# Shaping a nanobody interface against a Sphingomonas DUF3224 protein

The target, a DUF3224 domain-containing protein from Sphingomonas: MQPHIRAIVVASAHAFVIRKKVAGLYDHTAARHLRIAAEALGEHLQGYDGDRDARFGGSLPDLHDAREGTSVHIEIDGDAARGYDRGSAGHFSATVSEQRVQLYDHAEGTWFSFEVQTA

The starting nanobody: EVQLVESGGRLVRTGGSLRLSCAASGLTSTKNAASWFRQAPGKEREVVADINRDGSSTWHADFVKGRFTISRDNAKNTVYLQMNSLKPEDTAVYYCARFSFVGPRASIHWGQGTQVTVSS

Predicted starting complex, target first:
Amino acid sequence: MQPHIRAIVVASAHAFVIRKKVAGLYDHTAARHLRIAAEALGEHLQGYDGDRDARFGGSLPDLHDAREGTSVHIEIDGDAARGYDRGSAGHFSATVSEQRVQLYDHAEGTWFSFEVQTA
Amino acid sequence: EVQLVESGGRLVRTGGSLRLSCAASGLTSTKNAASWFRQAPGKEREVVADINRDGSSTWHADFVKGRFTISRDNAKNTVYLQMNSLKPEDTAVYYCARFSFVGPRASIHWGQGTQVTVSS
């Protein structure tokens, strides 16, 4: 799964689970801050990736990235999220907490950890 | 202070057309990604269309595809929604959203909304 798709999944999962405005991510793997915003309203997500100038969003279980023309299937269950990226056919699972998301990328076979800034 | 003002909403007949405008002030840049949302009585707010900061990429929800078109004029700091072939189910308050950055933090700004009513 591409790094920018992981970021979208993480921001979206956090917005749906925690229901606070995502105002940025820190990517521990890349050791950098990501300029990403996301808000959930009901089953709808509105997001923006400022580093790519790319909007993302949609209605559960389907999210779309406006720049890539790809979609992500995501299901939320409690503090967990799971699904797959149709662009890479890669599956993922994530656990969400107030300030963090841990994501397992099955295609990469490894964990990715993110800190979440909320507004 | 960031302010977004939607305008252009009114009563129209089924099959009619409207153009909504979203004018912004207080943003440090006129090139902000933007979206239109709508909320009908008793329903959740839903995204209608999106446009990136220079207008080179757009997205439209399936329920409006072929009927609504988002556009922008960065010289006027304004985002538009052209609404054609209007149906009674398009009746809603339409909201504009803009995306900005303050330092490392990303923000979503909302307007107050403009009412669109489509009569049979």
């Amino acid at each position: 799964m591409q790094p920018h798709i992981r970021a979208i999944v993480v921001a979206s999962a956090h917005a749906f689970v925690i229901r606070k405005k995502v105002a940025g991510l820190y990517d521990h793997t890349a050791a950098r801050h990501l300029r990403i915003a996301a808000e959930a309203l009901g089953e709808h997500l509105q997001g923006y990736d400022g580093d790519r100038d790319a909007r993302f969003g949609g209605s559960l279980p389907d999210l779309h990235d406006a720049r890539e023309g790809t979609s992500v299937h995501i299901e939320i269950d409690g503090d967990a999220a799971r699904g797959y990226d149709r662009g890479s056919a890669g599956h993922f699972s994530a656990t969400v907490s107030e300030q963090r998301v841990q994501l397992y990328d099955h295609a990469e076979g490894t964990w990715f950890s993110f800190e979440v800034q909320t507004a | 202070e960031v302010q977004l003002v939607e305008s252009g909403g009114r009563l129209v007949r089924t099959g009619g057309s409207l153009r909504l405008s979203c004018a912004a002030s207080g943003l440090t840049s006129t090139k902000n990604a933007a979206s239109w949302f709508r909320q009908a009585p008793g329903k959740e707010r839903e995204v209608v269309a999106d446009i990136n900061r220079d207008g080179s990429s757009t997205w439209h929800a399936d329920f409006v595809k072929g009927r609504f078109t988002i556009s922008r004029d960065n010289a006027k700091n304004t985002v538009y929604l052209q609404m054609n072939s209007l149906k009674p189910e398009d009746t809603a308050v339409y909201y504009c959203a803009r995306f900005s950055f303050v330092g490392p933090r990303a923000s979503i700004h909302w307007g107050q909304g403009t009412q669109v009513t489509v009569s049979s």

The site lay mostly on the target's strands. Binder CDR3 reached across target A23, R35, A37 and Y48, while binder D50 and R53, in CDR2, formed salt bridges with target R55 and D53, respectively. Framework residues met target E39, L41 and Q46.

All structures and effects here were computed, and none was confirmed by experiment. Each variant was made from the best design up to that point, called the parent sequence. Residues belong to the binder unless marked as the target's.

## The CDR3 loop and the CDR2 salt bridges

P104Y replaced a CDR3 proline that only grazed target A23. Following this mutation, the target was predicted to be bound better than by the parent sequence. Y104 lay against target H33 and R35, and N52 gained a hydrogen bond to target D53. The aromatic ring probably covered surface that proline could not reach. P104Y was carried forward.

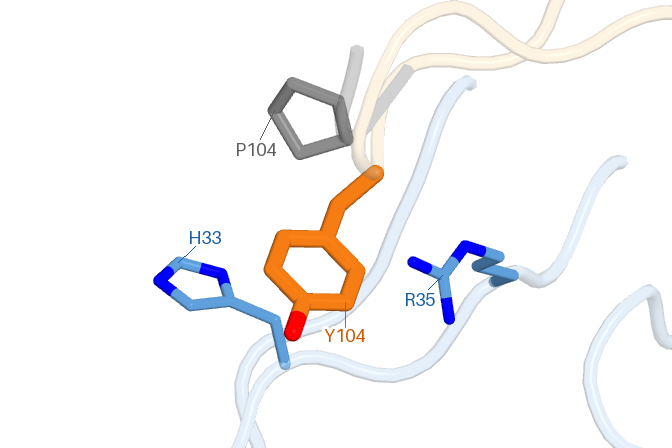
P104Y beside target H33 and R35, with the old side chain gray, the new one orange and target residues blue. Only one of the repeated predictions is pictured each time, with dashes for its possible hydrogen bonds; only those that persist from model to model count as bonds in the text.

D50Q/N52R altered CDR2, where D50 paired with target R55 and hydrogen-bonded to target H64, and N52 bonded to target D53. Carrying both mutations, the modelled complex appeared far less stable than that of the parent sequence. No reliable binding mode emerged. Removing an acid and adding a base near target R55 may have upset the charge balance.

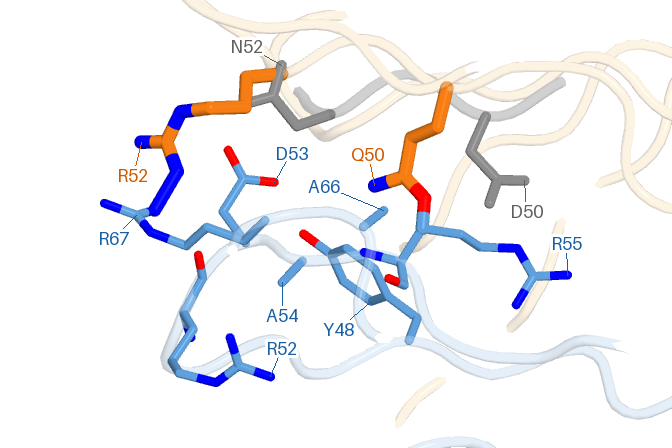
D50Q/N52R with nearby target residues, including D53, R55 and R67.

G103L/A106I enlarged two small CDR3 residues. Their backbones hydrogen-bonded to target R35 and A23, respectively, and A106 also nestled against target A23 and A37. Against the target, this form was predicted to perform far worse than the parent sequence. It could not be placed with confidence, perhaps because added bulk held the loop too far out to make those bonds.

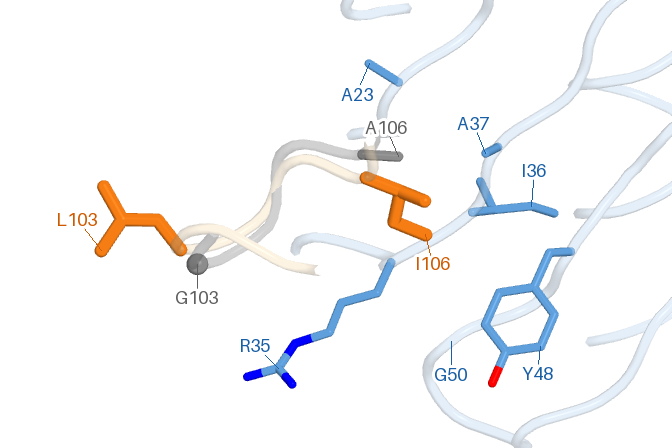
G103L/A106I among target A23, R35, A37 and Y48.

D50G/W59L changed the acid facing target R55 and a CDR2 tryptophan resting on target H64. With these mutations, computed binding came out far weaker than for the parent sequence. The geometry was uncertain, and loss of either the salt bridge or the aromatic contact could have been responsible.

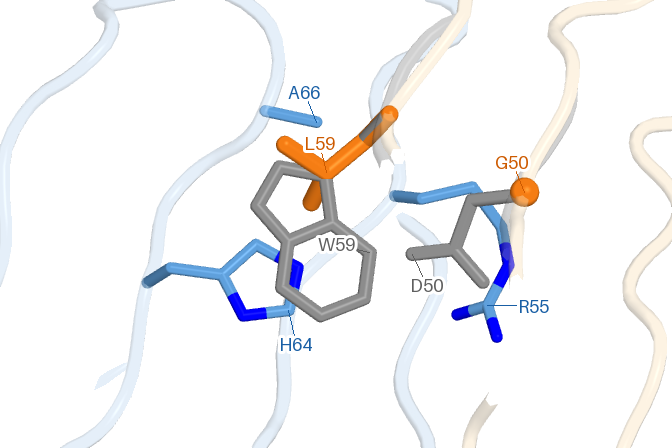
D50G/W59L laid onto the parent sequence's pose, near target R55, H64 and A66.

S35R/Y104E placed charges at a CDR1 serine that brushed target R55 and at the tyrosine lying on target H33 and R35. The pair was likely a large setback, and it gave no dependable model of the complex. The new arginine might have repelled target R55, while glutamate lacked the ring's flat packing surface.

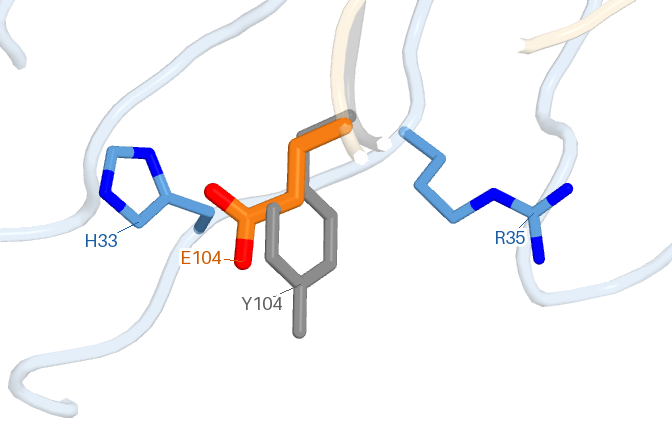
Y104E beside target H33 and R35.

A106W changed only the alanine tucked against target A23 and A37. Following this mutation, the target was expected to be bound far less well than by the parent sequence. No trustworthy arrangement was found, which suggested that a residue held to the target's backbone had no room for an indole ring.

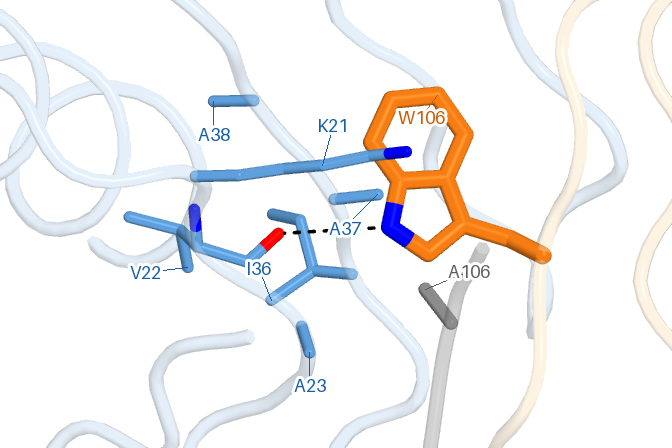
A106W among target V22, A23, I36 and A37.

R53H replaced the CDR2 arginine paired with target D53. The predicted complex carrying it appeared less stable than that of the parent sequence. Histidine still touched and hydrogen-bonded to target D53, but the salt bridge disappeared, as did the contacts of R105 with target A23 and T118. Extra packing by W59 and F101 apparently could not compensate for a shorter, mostly neutral side chain.

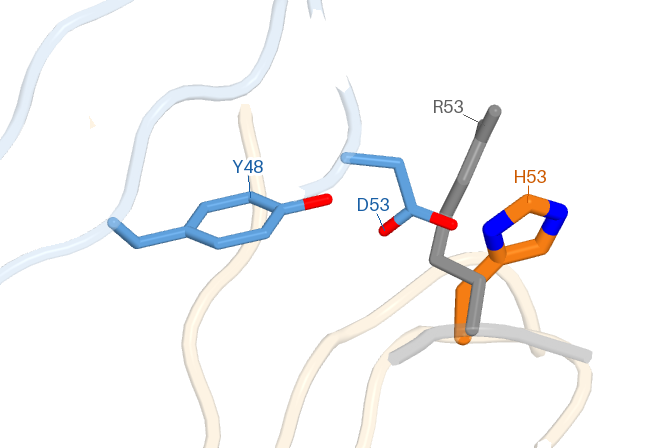
R53H beside target Y48 and D53.

D50G/Y104W removed the partner of target R55 and enlarged the ring on target H33 and R35. In the calculation, this form performed far worse against the target than the parent sequence. Its placement was unresolved. Both earlier variants lacking D50 had also fared badly, so the result said little about tryptophan at position 104.

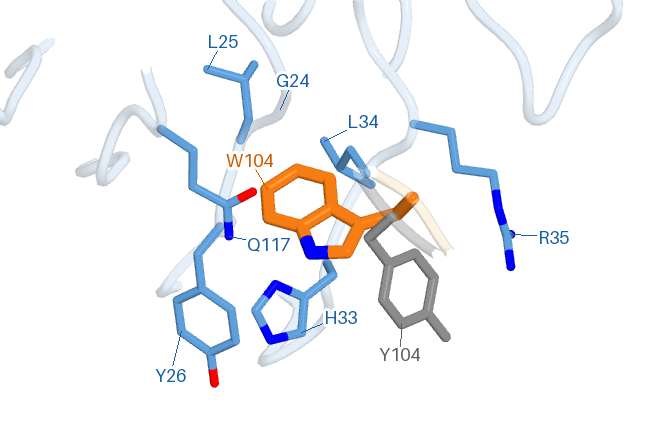
Y104W laid onto the parent sequence's pose, near target Y26, H33 and R35.

## The center of the site and its flanks

F99Q/A106D made two CDR3 side chains polar. F99 had covered target A37, Q46, G47, Y48 and R55, while A106 sat against target A23 and A37. With this pair, predicted binding came out far weaker than for the parent sequence. No credible docking resulted, plausibly because aromatic packing was lost and a charge faced a nonpolar patch.

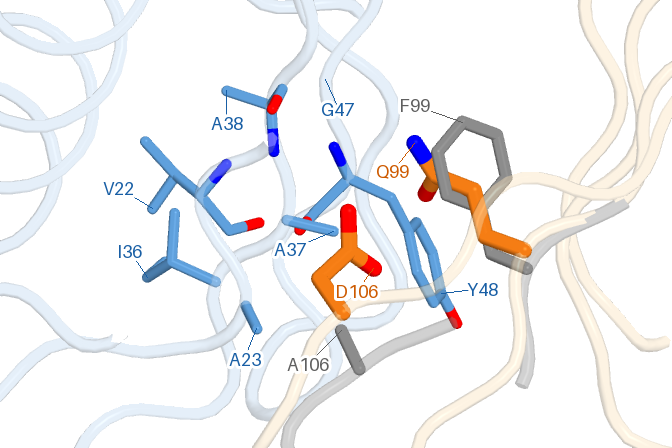
F99Q/A106D laid onto the parent sequence's pose, near target A23, A37 and Y48.

F99H/G103K changed the same central phenylalanine and the glycine bonded to target R35. The combination was likely a setback. K103 kept the backbone bond, and H99 hydrogen-bonded to target R55 but packed only against target Y48. Reduced coverage by the smaller, more polar ring was a reasonable explanation, although the lysine could have contributed.

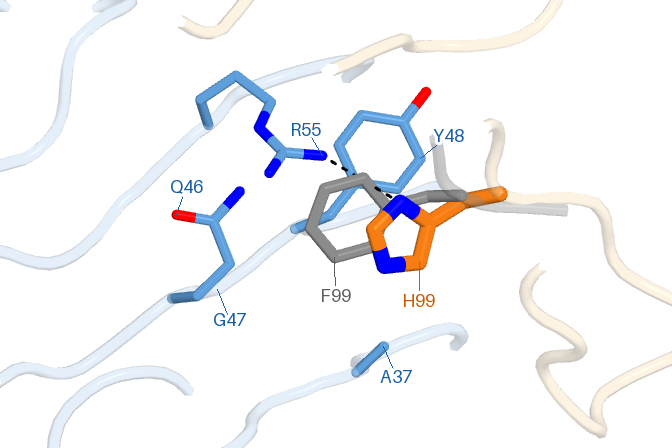
F99H among target A37, Q46, G47, Y48 and R55.

D50R/R105I reversed the charge facing target R55 and replaced a CDR3 arginine that touched target A23 and bonded to the backbone of target T118. Following these mutations, the target was predicted to be bound less well than by the parent sequence. R50 retained the bond to target H64 but brought positive charge close to target R55, and I105 leaned on target Q117. Repulsion probably played a part, though the contacts did not explain why this variant suffered less than others lacking D50.

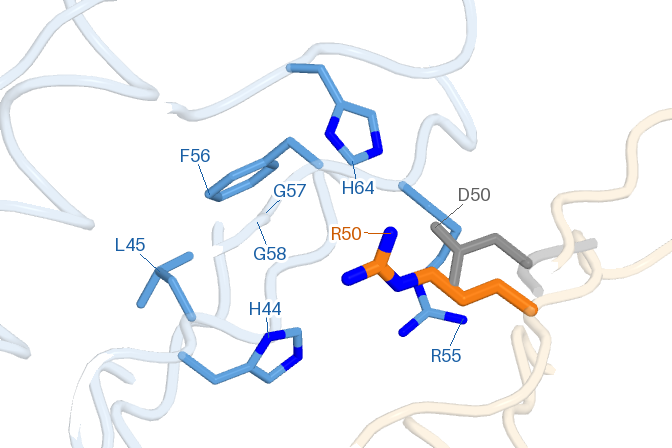
D50R near target H44, R55 and H64.

D50P/N52R again replaced the CDR2 residues that engaged target R55, H64 and D53. Carrying this pair, the computed complex appeared far less stable than that of the parent sequence. Its contacts could not be assigned reliably. Proline removed the acid and may have distorted the backbone, but its effect could not be separated from that of N52R.

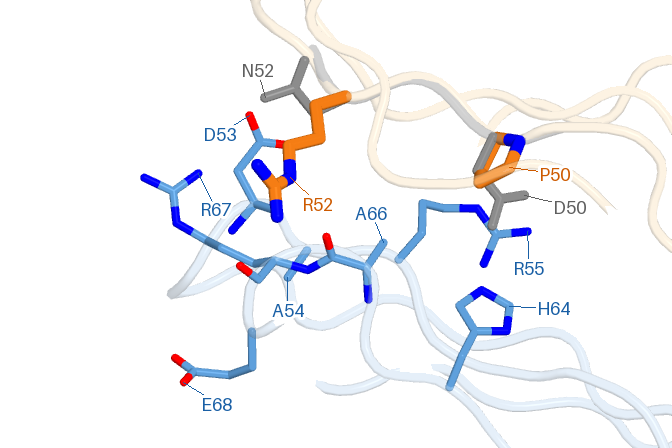
D50P/N52R laid onto the parent sequence's pose, near target D53, R55 and H64.

F99Y/Y104F added a hydroxyl to the central ring over target Q46 and Y48 and removed one from the ring on target H33 and R35. Against the target, this form was predicted to perform better than the parent sequence. Y99 hydrogen-bonded to target Q46 while touching target Y48 and R55, and F104 retained only target H33. The new bond may have helped, although neither mutation was tested alone. Both were carried forward.

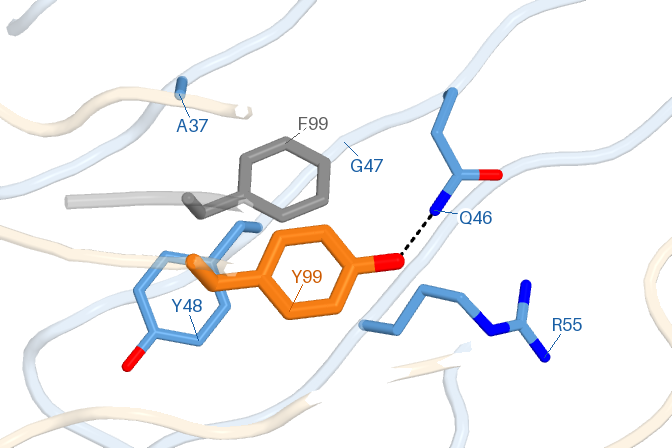
F99Y among target A37, Q46, G47, Y48 and R55.

## Packing around target A23, A37 and Y48

S57T/A106L changed a CDR2 serine with no persistent contact and the alanine that now touched target R35, I36 and A37. With these mutations, modelled binding came out far weaker than for the parent sequence. No convincing complex was obtained. Crowding by leucine seemed the likelier cause, given the result for A106W.

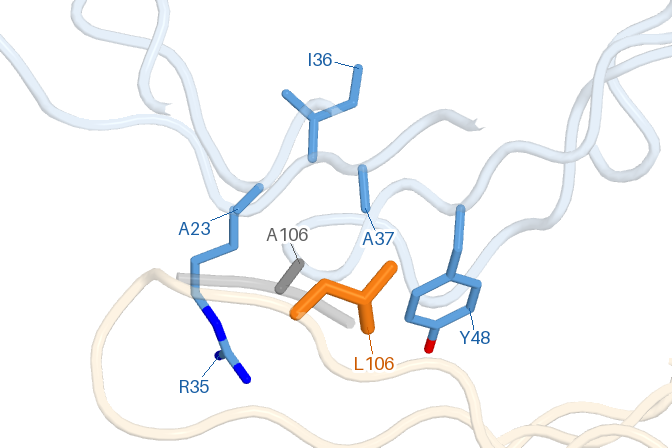
A106L among target A23, R35, I36, A37 and Y48.

W59L/Y99W replaced a tryptophan that now only skimmed target R55 and the tyrosine bonded to target Q46. The pair was likely a large setback. L59 touched target A66, and W99 spread over target A37, Q46, G47, Y48 and R55 without the tyrosine's hydrogen bond. That loss may have mattered, but the contacts did not account for so large a decline.

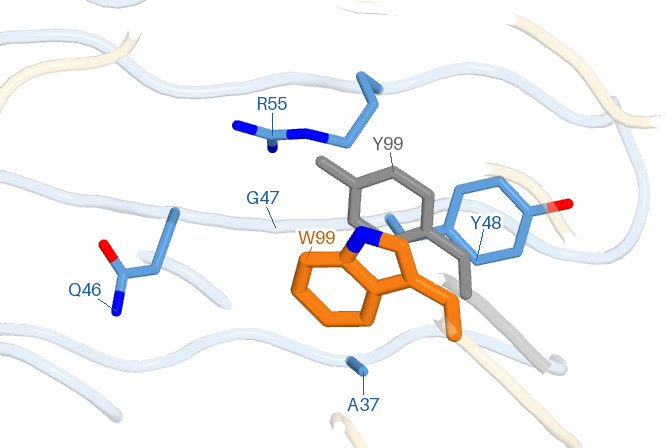
Y99W among target A37, Q46, G47, Y48 and R55.

F104Y/A106G restored the hydroxyl on the ring beside target H33 and removed the methyl group facing target R35, I36 and A37. Following these mutations, the target was expected to be bound better than by the parent sequence. Y104 regained target R35, G106 kept the backbone bond to target A23, and F101 now reached target I36 and A37. Glycine may have made room for F101, though the tyrosine could equally have helped. Both mutations were carried forward.

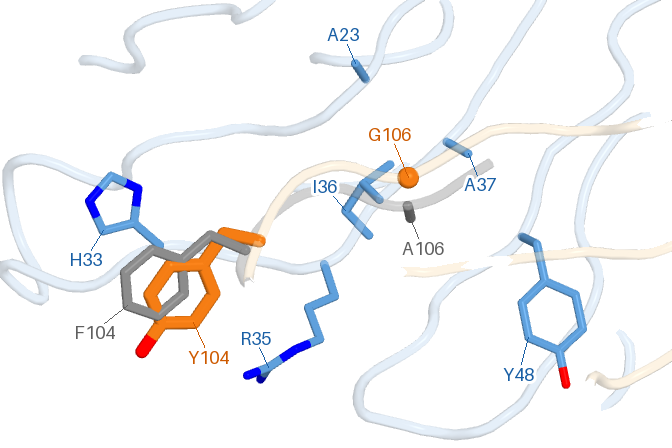
F104Y/A106G near target A23, H33, R35, I36 and A37.

G106L put a branched side chain on the glycine bonded to target A23. Carrying it, the predicted complex appeared far less stable than that of the parent sequence. L106 kept the backbone bond and touched target R35, I36, A37 and Y48, but F101 lost target I36, A37 and Y48. Leucine seemed to have gained its contacts by displacing a better-suited neighbor.

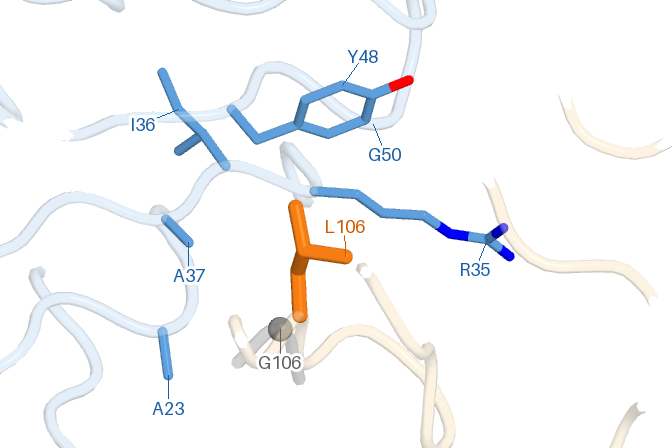
G106L among target A23, R35, I36, A37 and Y48.

## The interface as a whole

The best design carried F99Y/P104Y/A106G. It was predicted to bind far better than the starting nanobody, and its interface was modelled with confidence.

Its sequence: EVQLVESGGRLVRTGGSLRLSCAASGLTSTKNAASWFRQAPGKEREVVADINRDGSSTWHADFVKGRFTISRDNAKNTVYLQMNSLKPEDTAVYYCARYSFVGYRGSIHWGQGTQVTVSS

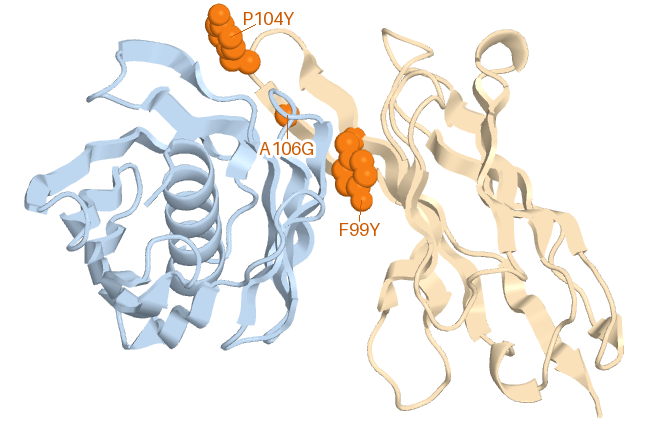
The final complex, with the target pale blue, the binder pale orange and side chains that differ from the start as orange spheres.

The predictions favored an aromatic CDR3 lying close against the target's strands, with Y99 on target Y48, F101 across target R35, I36, A37 and Y48, and Y104 on target H33 and R35. Tyrosine or phenylalanine suited positions 99 and 104, whereas position 106 called for glycine or alanine beside its backbone bond to target A23. In CDR2, the preferred charges complemented the target's, with D50 opposite target R55 and R53 opposite target D53. F101, I108 and W110 also lined the interface but were never varied.

The clearest things to avoid, by the same predictions, were bulk at position 106 and histidine in place of R53. Every variant that replaced D50, or put glutamine, histidine or tryptophan at position 99, also lost ground, although each carried a second mutation.